# Side-chain substitutions in a nanobody against PqqD

The target was coenzyme PQQ synthesis protein D (PqqD) from Amycolatopsis.

Target sequence: MKLAKNVVFCETEYGAVLLDEASGLYWTLNPTGALAMGVLLDGKDKGDAVEAVVELYPASRDIVSTDVSNLLDQLHEAGLVEEK

Starting nanobody, numbered sequentially along the chain: EVQLQASGGGFVQPGGSLRLSCAASGSTISDYSVGWFRQAPGKEREFVSAIFAGGGGLSYYADSVKGRFTISRDNSKNTVYLQMNSLRAEDTATYYCAPLYIYGSGSYYRYWGQGTQVTVSS

In silico complex, binder last:
């Protein structure tokens, strides 16, 4: 997975922002979403992103897996990410 | 809807400094994320810098201006500023400010206005 053209990933103290520099539209991520996104942008898979989240945050693996899948679907639908 | 107006452009020598202003009318600018964009003749508009609404006041800079430009917000003046230091000829452009919108907010209105000209030349 990679960012679409003109999209940048801006990490913050509170999570992250995905900004489309061409349109000026952006998506905010909470800390768990930012962690998952960082793993996926590093070229790892969804399972690795889920493991990273459950390692640091007390959450059900099933809930985290669903949340990561929903995040990916929303980012693809918004055109913020691409498949390699 | 919010309308933002850029001002403060001018002529400056290489290495010089200039501060641009982005003022809101009829709205409170602190409610908005604001982006600076620029366009040189014959080129596409390019992103320069952003300041995001909310706690922390996160700022972002394009690589070409990082370390030289500083974006800031002054709520008492209802204005966002772009401080431009160490200016170079390639910074010559018309500069625009515009609101940035969250995906799914439902309102993506953008009015570029006339912008403000920055010319960096000997």

All structures and outcomes here were computed, so they describe predicted interface quality and have not been tested by experiment.

## Trial 1: Ile102Gln

Ile102Gln, in CDR3, came out ahead of the starting design in the prediction. Isoleucine had packed against target Tyr26. Glutamine kept that contact and added a hydrogen bond to Thr28, on the same target strand. Elsewhere, framework Tyr60 gained packing against target Leu19 and a hydrogen bond to Glu21. Glutamine probably suited the site because its methylene groups can rest on a ring while its amide reaches a polar neighbour. This variant became the parent, the best design so far and the basis for further substitutions.

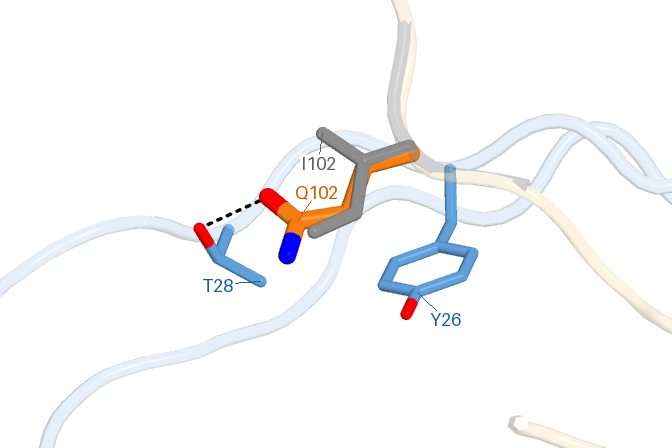
Ile102Gln beside target Tyr26 and Thr28, with the old side chain in gray, the new one in orange and target residues in blue. The close-ups each come from a single predicted structure, whose polar contacts are dashed; only those that persist from model to model count as bonds in the text.

## Trial 2: Tyr103Asn and Arg110Leu

The CDR3 pair Tyr103Asn and Arg110Leu scored far below the parent. Tyr103 had lain against target Leu25, Trp27 and Ala78 and shared a main-chain hydrogen bond with Tyr26, while Arg110 had bonded to the backbone of target Ser23. The variant could not be placed reliably on the target. Asparagine offers little hydrophobic surface and leucine has no side-chain donor, so either could have been responsible.

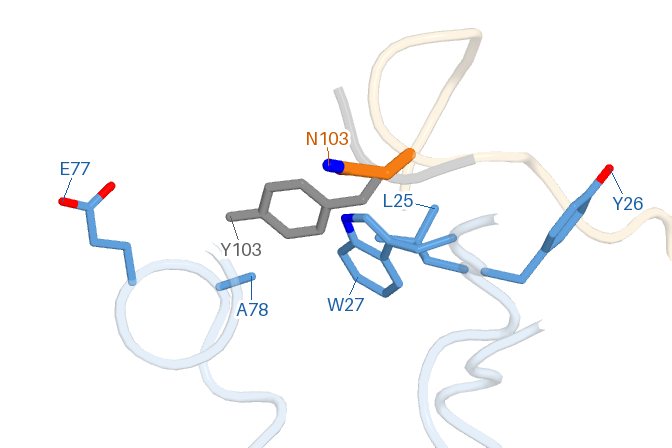
Tyr103Asn with target Leu25, Tyr26, Trp27 and Ala78.

## Trial 3: Leu100Phe

With Leu100Phe in CDR3, the design fell far behind the parent in the prediction. Leucine had fitted against target Gly24 and Tyr26, but phenylalanine gave no dependable model of the complex. Both residues are hydrophobic, which suggests a problem of shape: a broad, rigid ring may not fit so close to the target's backbone.

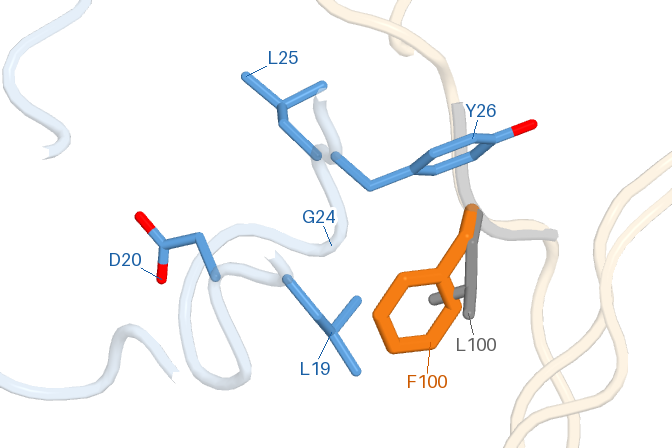
Leu100Phe near target Leu19, Gly24 and Tyr26.

## Trial 4: Leu100Phe and Arg110Asp

Combining Leu100Phe with Arg110Asp also scored far below the parent, and the binding mode was uncertain. Aspartate reversed the charge at position 110 and could not replace arginine as a donor to the backbone of target Ser23. However, Leu100Phe had caused a large drop alone, so the cost of aspartate could not be judged.

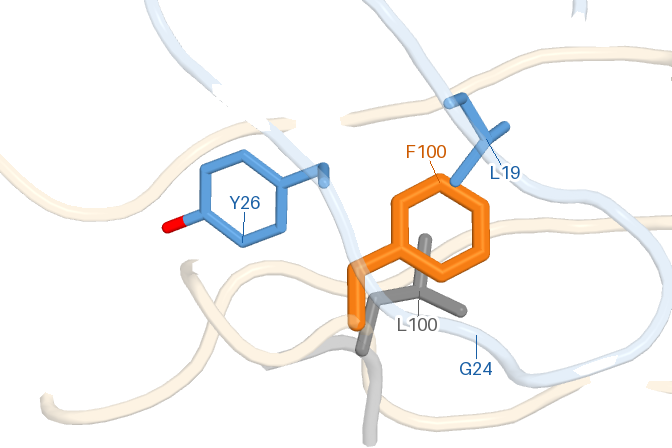
The Leu100Phe substitution with target Leu19, Gly24 and Tyr26.

## Trial 5: Leu100Thr and Tyr101Leu

The adjacent CDR3 substitutions Leu100Thr and Tyr101Leu came out far behind in the prediction. In the parent, Leu100 packed on target Gly24 and Tyr26, and the main chain of Tyr101 hydrogen-bonded to their backbone. No convincing complex emerged for the variant. The shorter threonine may have left a gap, or losing the ring at 101 may have unsettled the loop.

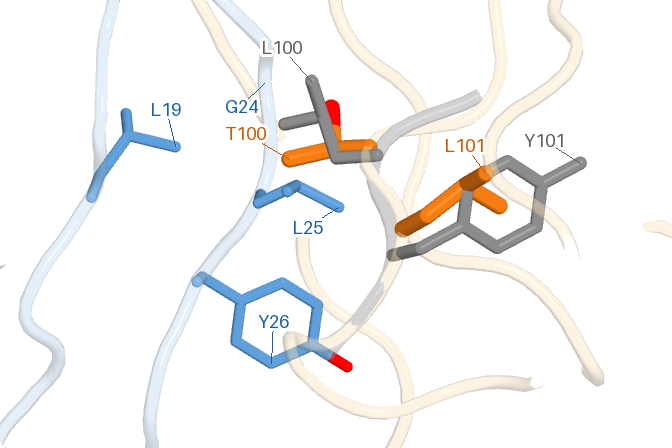
Leu100Thr and Tyr101Leu beside target Gly24, Leu25 and Tyr26.

## Trial 6: Arg110Gln

On its own, Arg110Gln scored far below the parent. Arginine's hydrogen bond to the backbone of Ser23, in a target loop, disappeared, and glutamine found no lasting contact. Binder Tyr60 also lost its packing against target Leu19. Glutamine can donate hydrogen bonds, so the site probably needed arginine's greater reach or its positive charge.

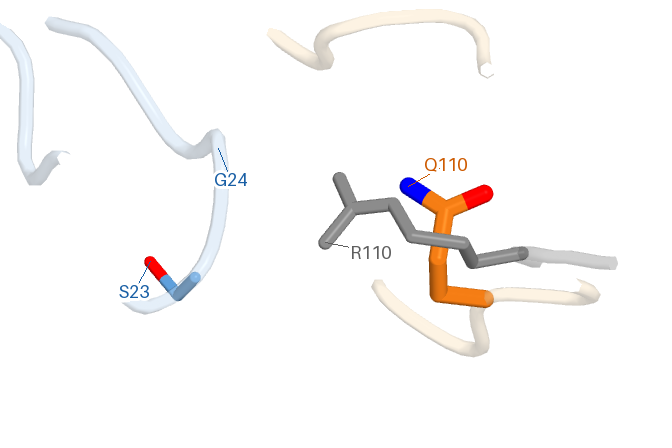
Arg110Gln near target Ser23 and Gly24.

## Trial 7: Tyr103Arg

Tyr103Arg put the design far behind the parent in the prediction. Arginine preserved the main-chain bond to target Tyr26 and still touched Trp27 and Ala78, but it lost Leu25. Binder Tyr60 also let go of target Leu19 and Glu21. A flexible, charged side chain seemed a poor replacement for a flat ring on this hydrophobic patch, even with the backbone pairing intact.

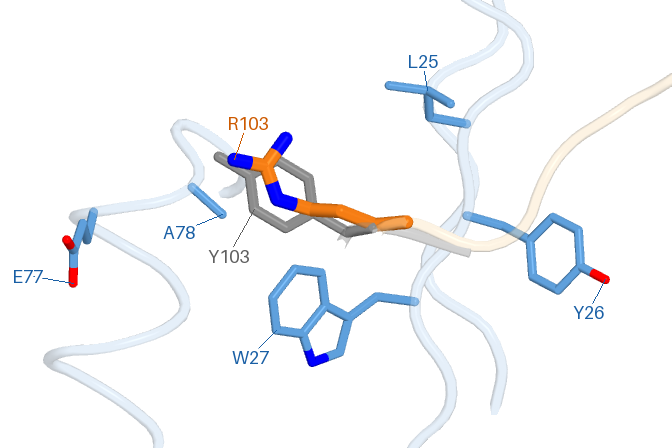
Tyr103Arg with target Leu25, Tyr26, Trp27 and Ala78.

## Trial 8: Leu58Ile

Leu58Ile, in CDR2, scored about level with the parent and was not retained. Leucine had touched target Thr12 and Val17, whereas its isomer touched only Thr12. The contact with Val17 apparently contributed little from this position.

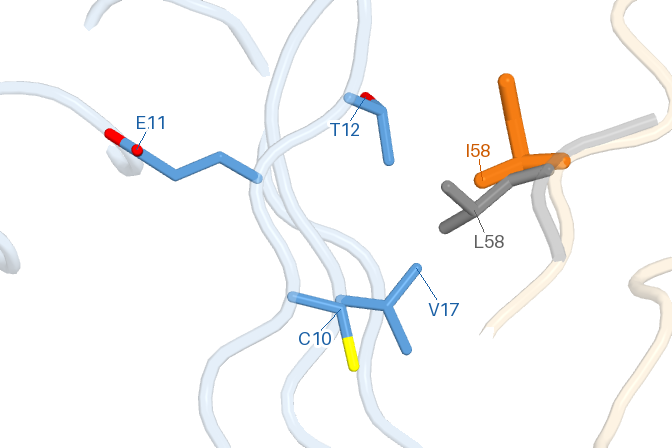
Leu58Ile near target Thr12 and Val17.

## Trial 9: Leu100Ser and Arg110Tyr

Together, Leu100Ser and Arg110Tyr came out far behind in the prediction, and the nanobody had no well-defined position on the target. Serine has little surface with which to replace leucine against target Gly24 and Tyr26. Tyrosine lacks the charge and flexibility of the arginine that had reached target Ser23. Either change could explain the drop.

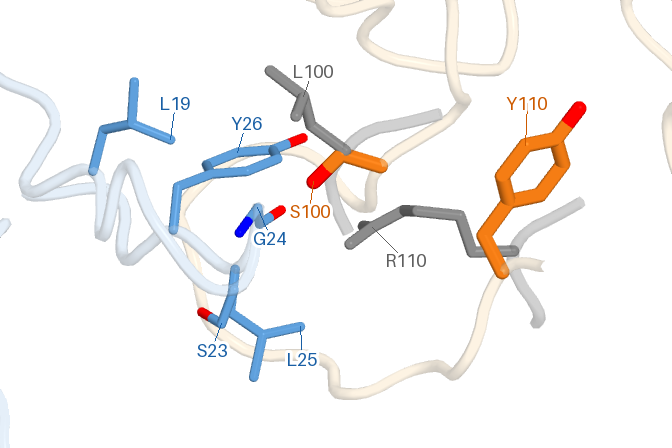
Leu100Ser and Arg110Tyr, overlaid on the parent's pose, with target Ser23, Gly24 and Tyr26.

## Trial 10: Ser33His

The CDR1 substitution Ser33His scored far below the parent. Serine had both packed against target Tyr26 and hydrogen-bonded to it, whereas histidine yielded no trustworthy complex. An imidazole can also form hydrogen bonds, but it was probably too bulky beside a tyrosine already contacted by binder Phe52, Leu100 and Gln102.

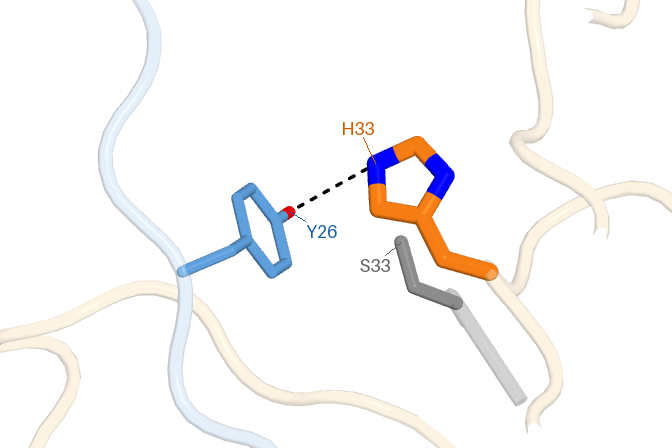
Ser33His beside target Tyr26.

## Trial 11: Tyr101Leu and Tyr103Arg

Pairing Tyr101Leu with Tyr103Arg left the design far behind in the prediction. Both tyrosines had paired their main chains with the target strand around Tyr26, and without them the docking was unreliable. Tyr103Arg alone had been costly but had still given a defined complex. Leucine at 101 may therefore have added to the damage, although it was never tried by itself.

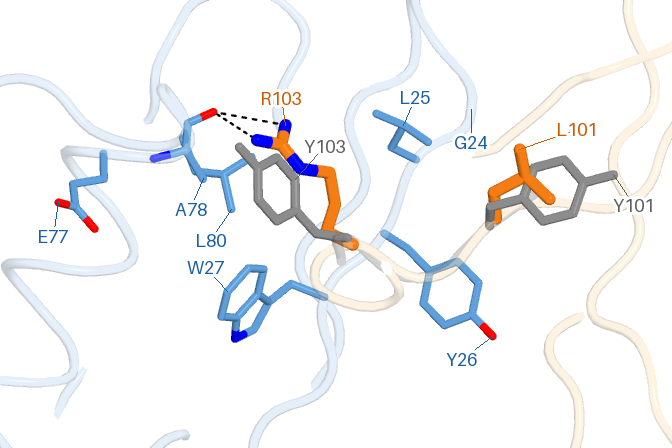
Tyr101Leu and Tyr103Arg with target Gly24, Leu25, Tyr26, Trp27 and Ala78.

## Trial 12: Leu58Asn

Leu58Asn scored above the parent and replaced it. Like isoleucine in trial 8, asparagine kept the contact with target Thr12 and gave up Val17, so the contacts did not explain the gain. A small polar residue may simply have suited the surroundings of the target's Thr12–Glu13 loop better than either hydrophobic one.

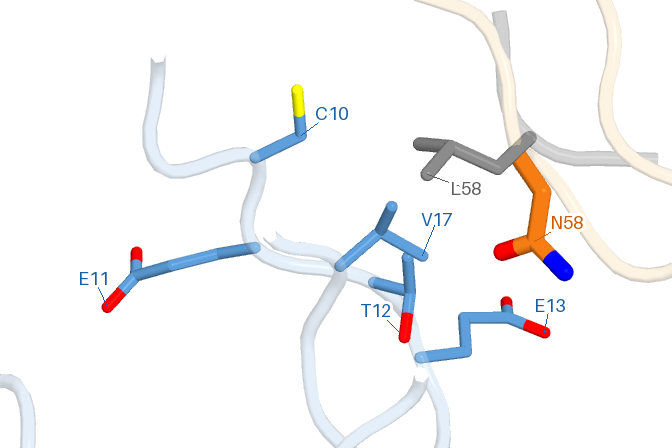
Leu58Asn near target Thr12, Glu13 and Val17.

## Trial 13: Gly57Tyr

Gly57Tyr, in CDR2, came out roughly even with the new parent in the prediction. Glycine had made no persistent contact. Tyrosine packed against target Thr12 and Glu13 and hydrogen-bonded to the Thr12 backbone, while its own main chain bonded to the backbone and side chain of Glu13. The cost of ordering a glycine-rich loop or shielding polar groups from water may have offset these additions. The parent was kept.

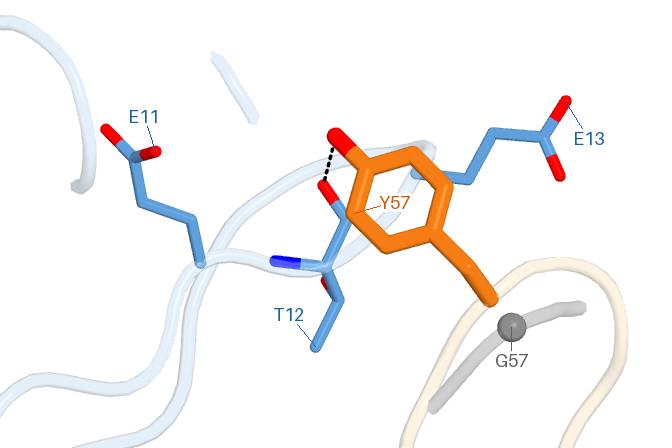
Gly57Tyr with target Glu11, Thr12 and Glu13.

## Trial 14: Tyr101Phe

Tyr101Phe scored much the same as the parent and was not carried forward. Phenylalanine preserved the main-chain bonds to target Gly24 and Tyr26 and added packing against Leu25. The hydroxyl thus appeared dispensable, consistent with a residue that engaged the target mainly through its backbone.

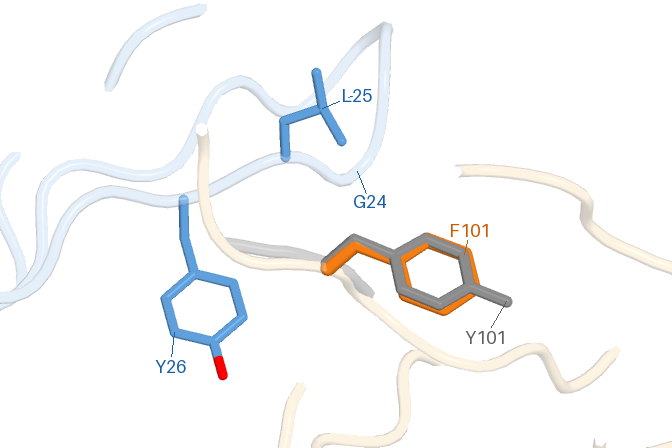
Tyr101Phe beside target Gly24, Leu25 and Tyr26.

## Trial 15: Phe52Tyr

In CDR2, Phe52Tyr came out far behind in the prediction. Phenylalanine had sat against target Val17, Leu19 and Tyr26, a largely nonpolar face of the strands, but the tyrosine variant could not be docked with confidence. The added hydroxyl may have clashed there or been buried without a partner. A ring hydroxyl had made little difference at position 101, yet here it was not tolerated.

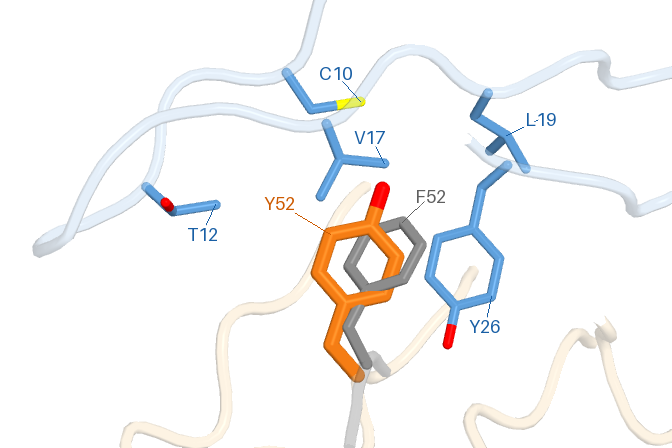
Phe52Tyr, overlaid on the parent's pose, with target Val17, Leu19 and Tyr26.

## Trial 16: Ala53Leu and Gly57Tyr

The CDR2 pair Ala53Leu and Gly57Tyr scored above the parent, and both substitutions were retained. Neither original residue had held a steady contact. Leu53 only grazed target Tyr26, while Tyr57 again packed against Thr12 and Glu13 and bonded to Glu13 through its main chain. Since Gly57Tyr alone had been neutral on this parent, the gain appeared to require Leu53, either by itself or in cooperation with Tyr57. Its slight contact explained little, and it may instead have helped to shape the loop.

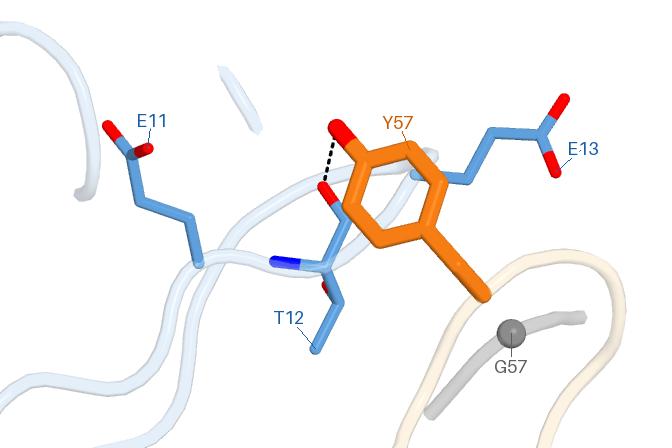
The Gly57Tyr substitution with target Glu11, Thr12 and Glu13.

## The resulting design

The best design carried Ala53Leu, Gly57Tyr, Leu58Asn and Ile102Gln. It scored far above the starting nanobody, and its interface was predicted with confidence.

Final sequence: EVQLQASGGGFVQPGGSLRLSCAASGSTISDYSVGWFRQAPGKEREFVSAIFLGGGYNSYYADSVKGRFTISRDNSKNTVYLQMNSLRAEDTATYYCAPLYQYGSGSYYRYWGQGTQVTVSS

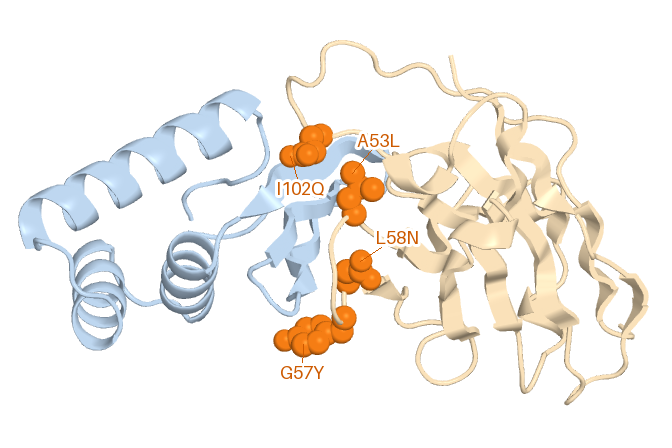
The final complex, with the target in pale blue, the nanobody in pale orange and the substituted side chains as orange spheres.

## What the predictions favored against PqqD

The modelled interface centred on the target strand from Gly24 to Thr28, especially Tyr26. Binder residues 101 and 103 paired their main chains with this strand. At 101 either tyrosine or phenylalanine served, while at 103 the predictions favored tyrosine, which covered target Leu25, Trp27, Ala78 and Leu80 in the final design. Around target Tyr26 they favored a small serine at binder position 33, leucine at 100, a nonpolar phenylalanine at 52, and a glutamine at 102 able to reach target Thr28.

At the margins, the predictions favored the long, charged Arg110 for bonding to target Ser23. Near the target's Thr12–Glu13 loop they preferred polar Asn58, along with Leu53 and Tyr57 as a pair. Binder Phe47 and Tyr60 contacted target Leu19 and Glu21, and Tyr108 touched Leu25, but these positions were never varied.

The changes to avoid, on this computed evidence, were extra bulk at 33 or 100, a ring hydroxyl at 52, a charged chain in place of the ring at 103, and a shorter, neutral residue at 110. The predictions favored preserving the close fit around target Tyr26 and refining the residues at its edges.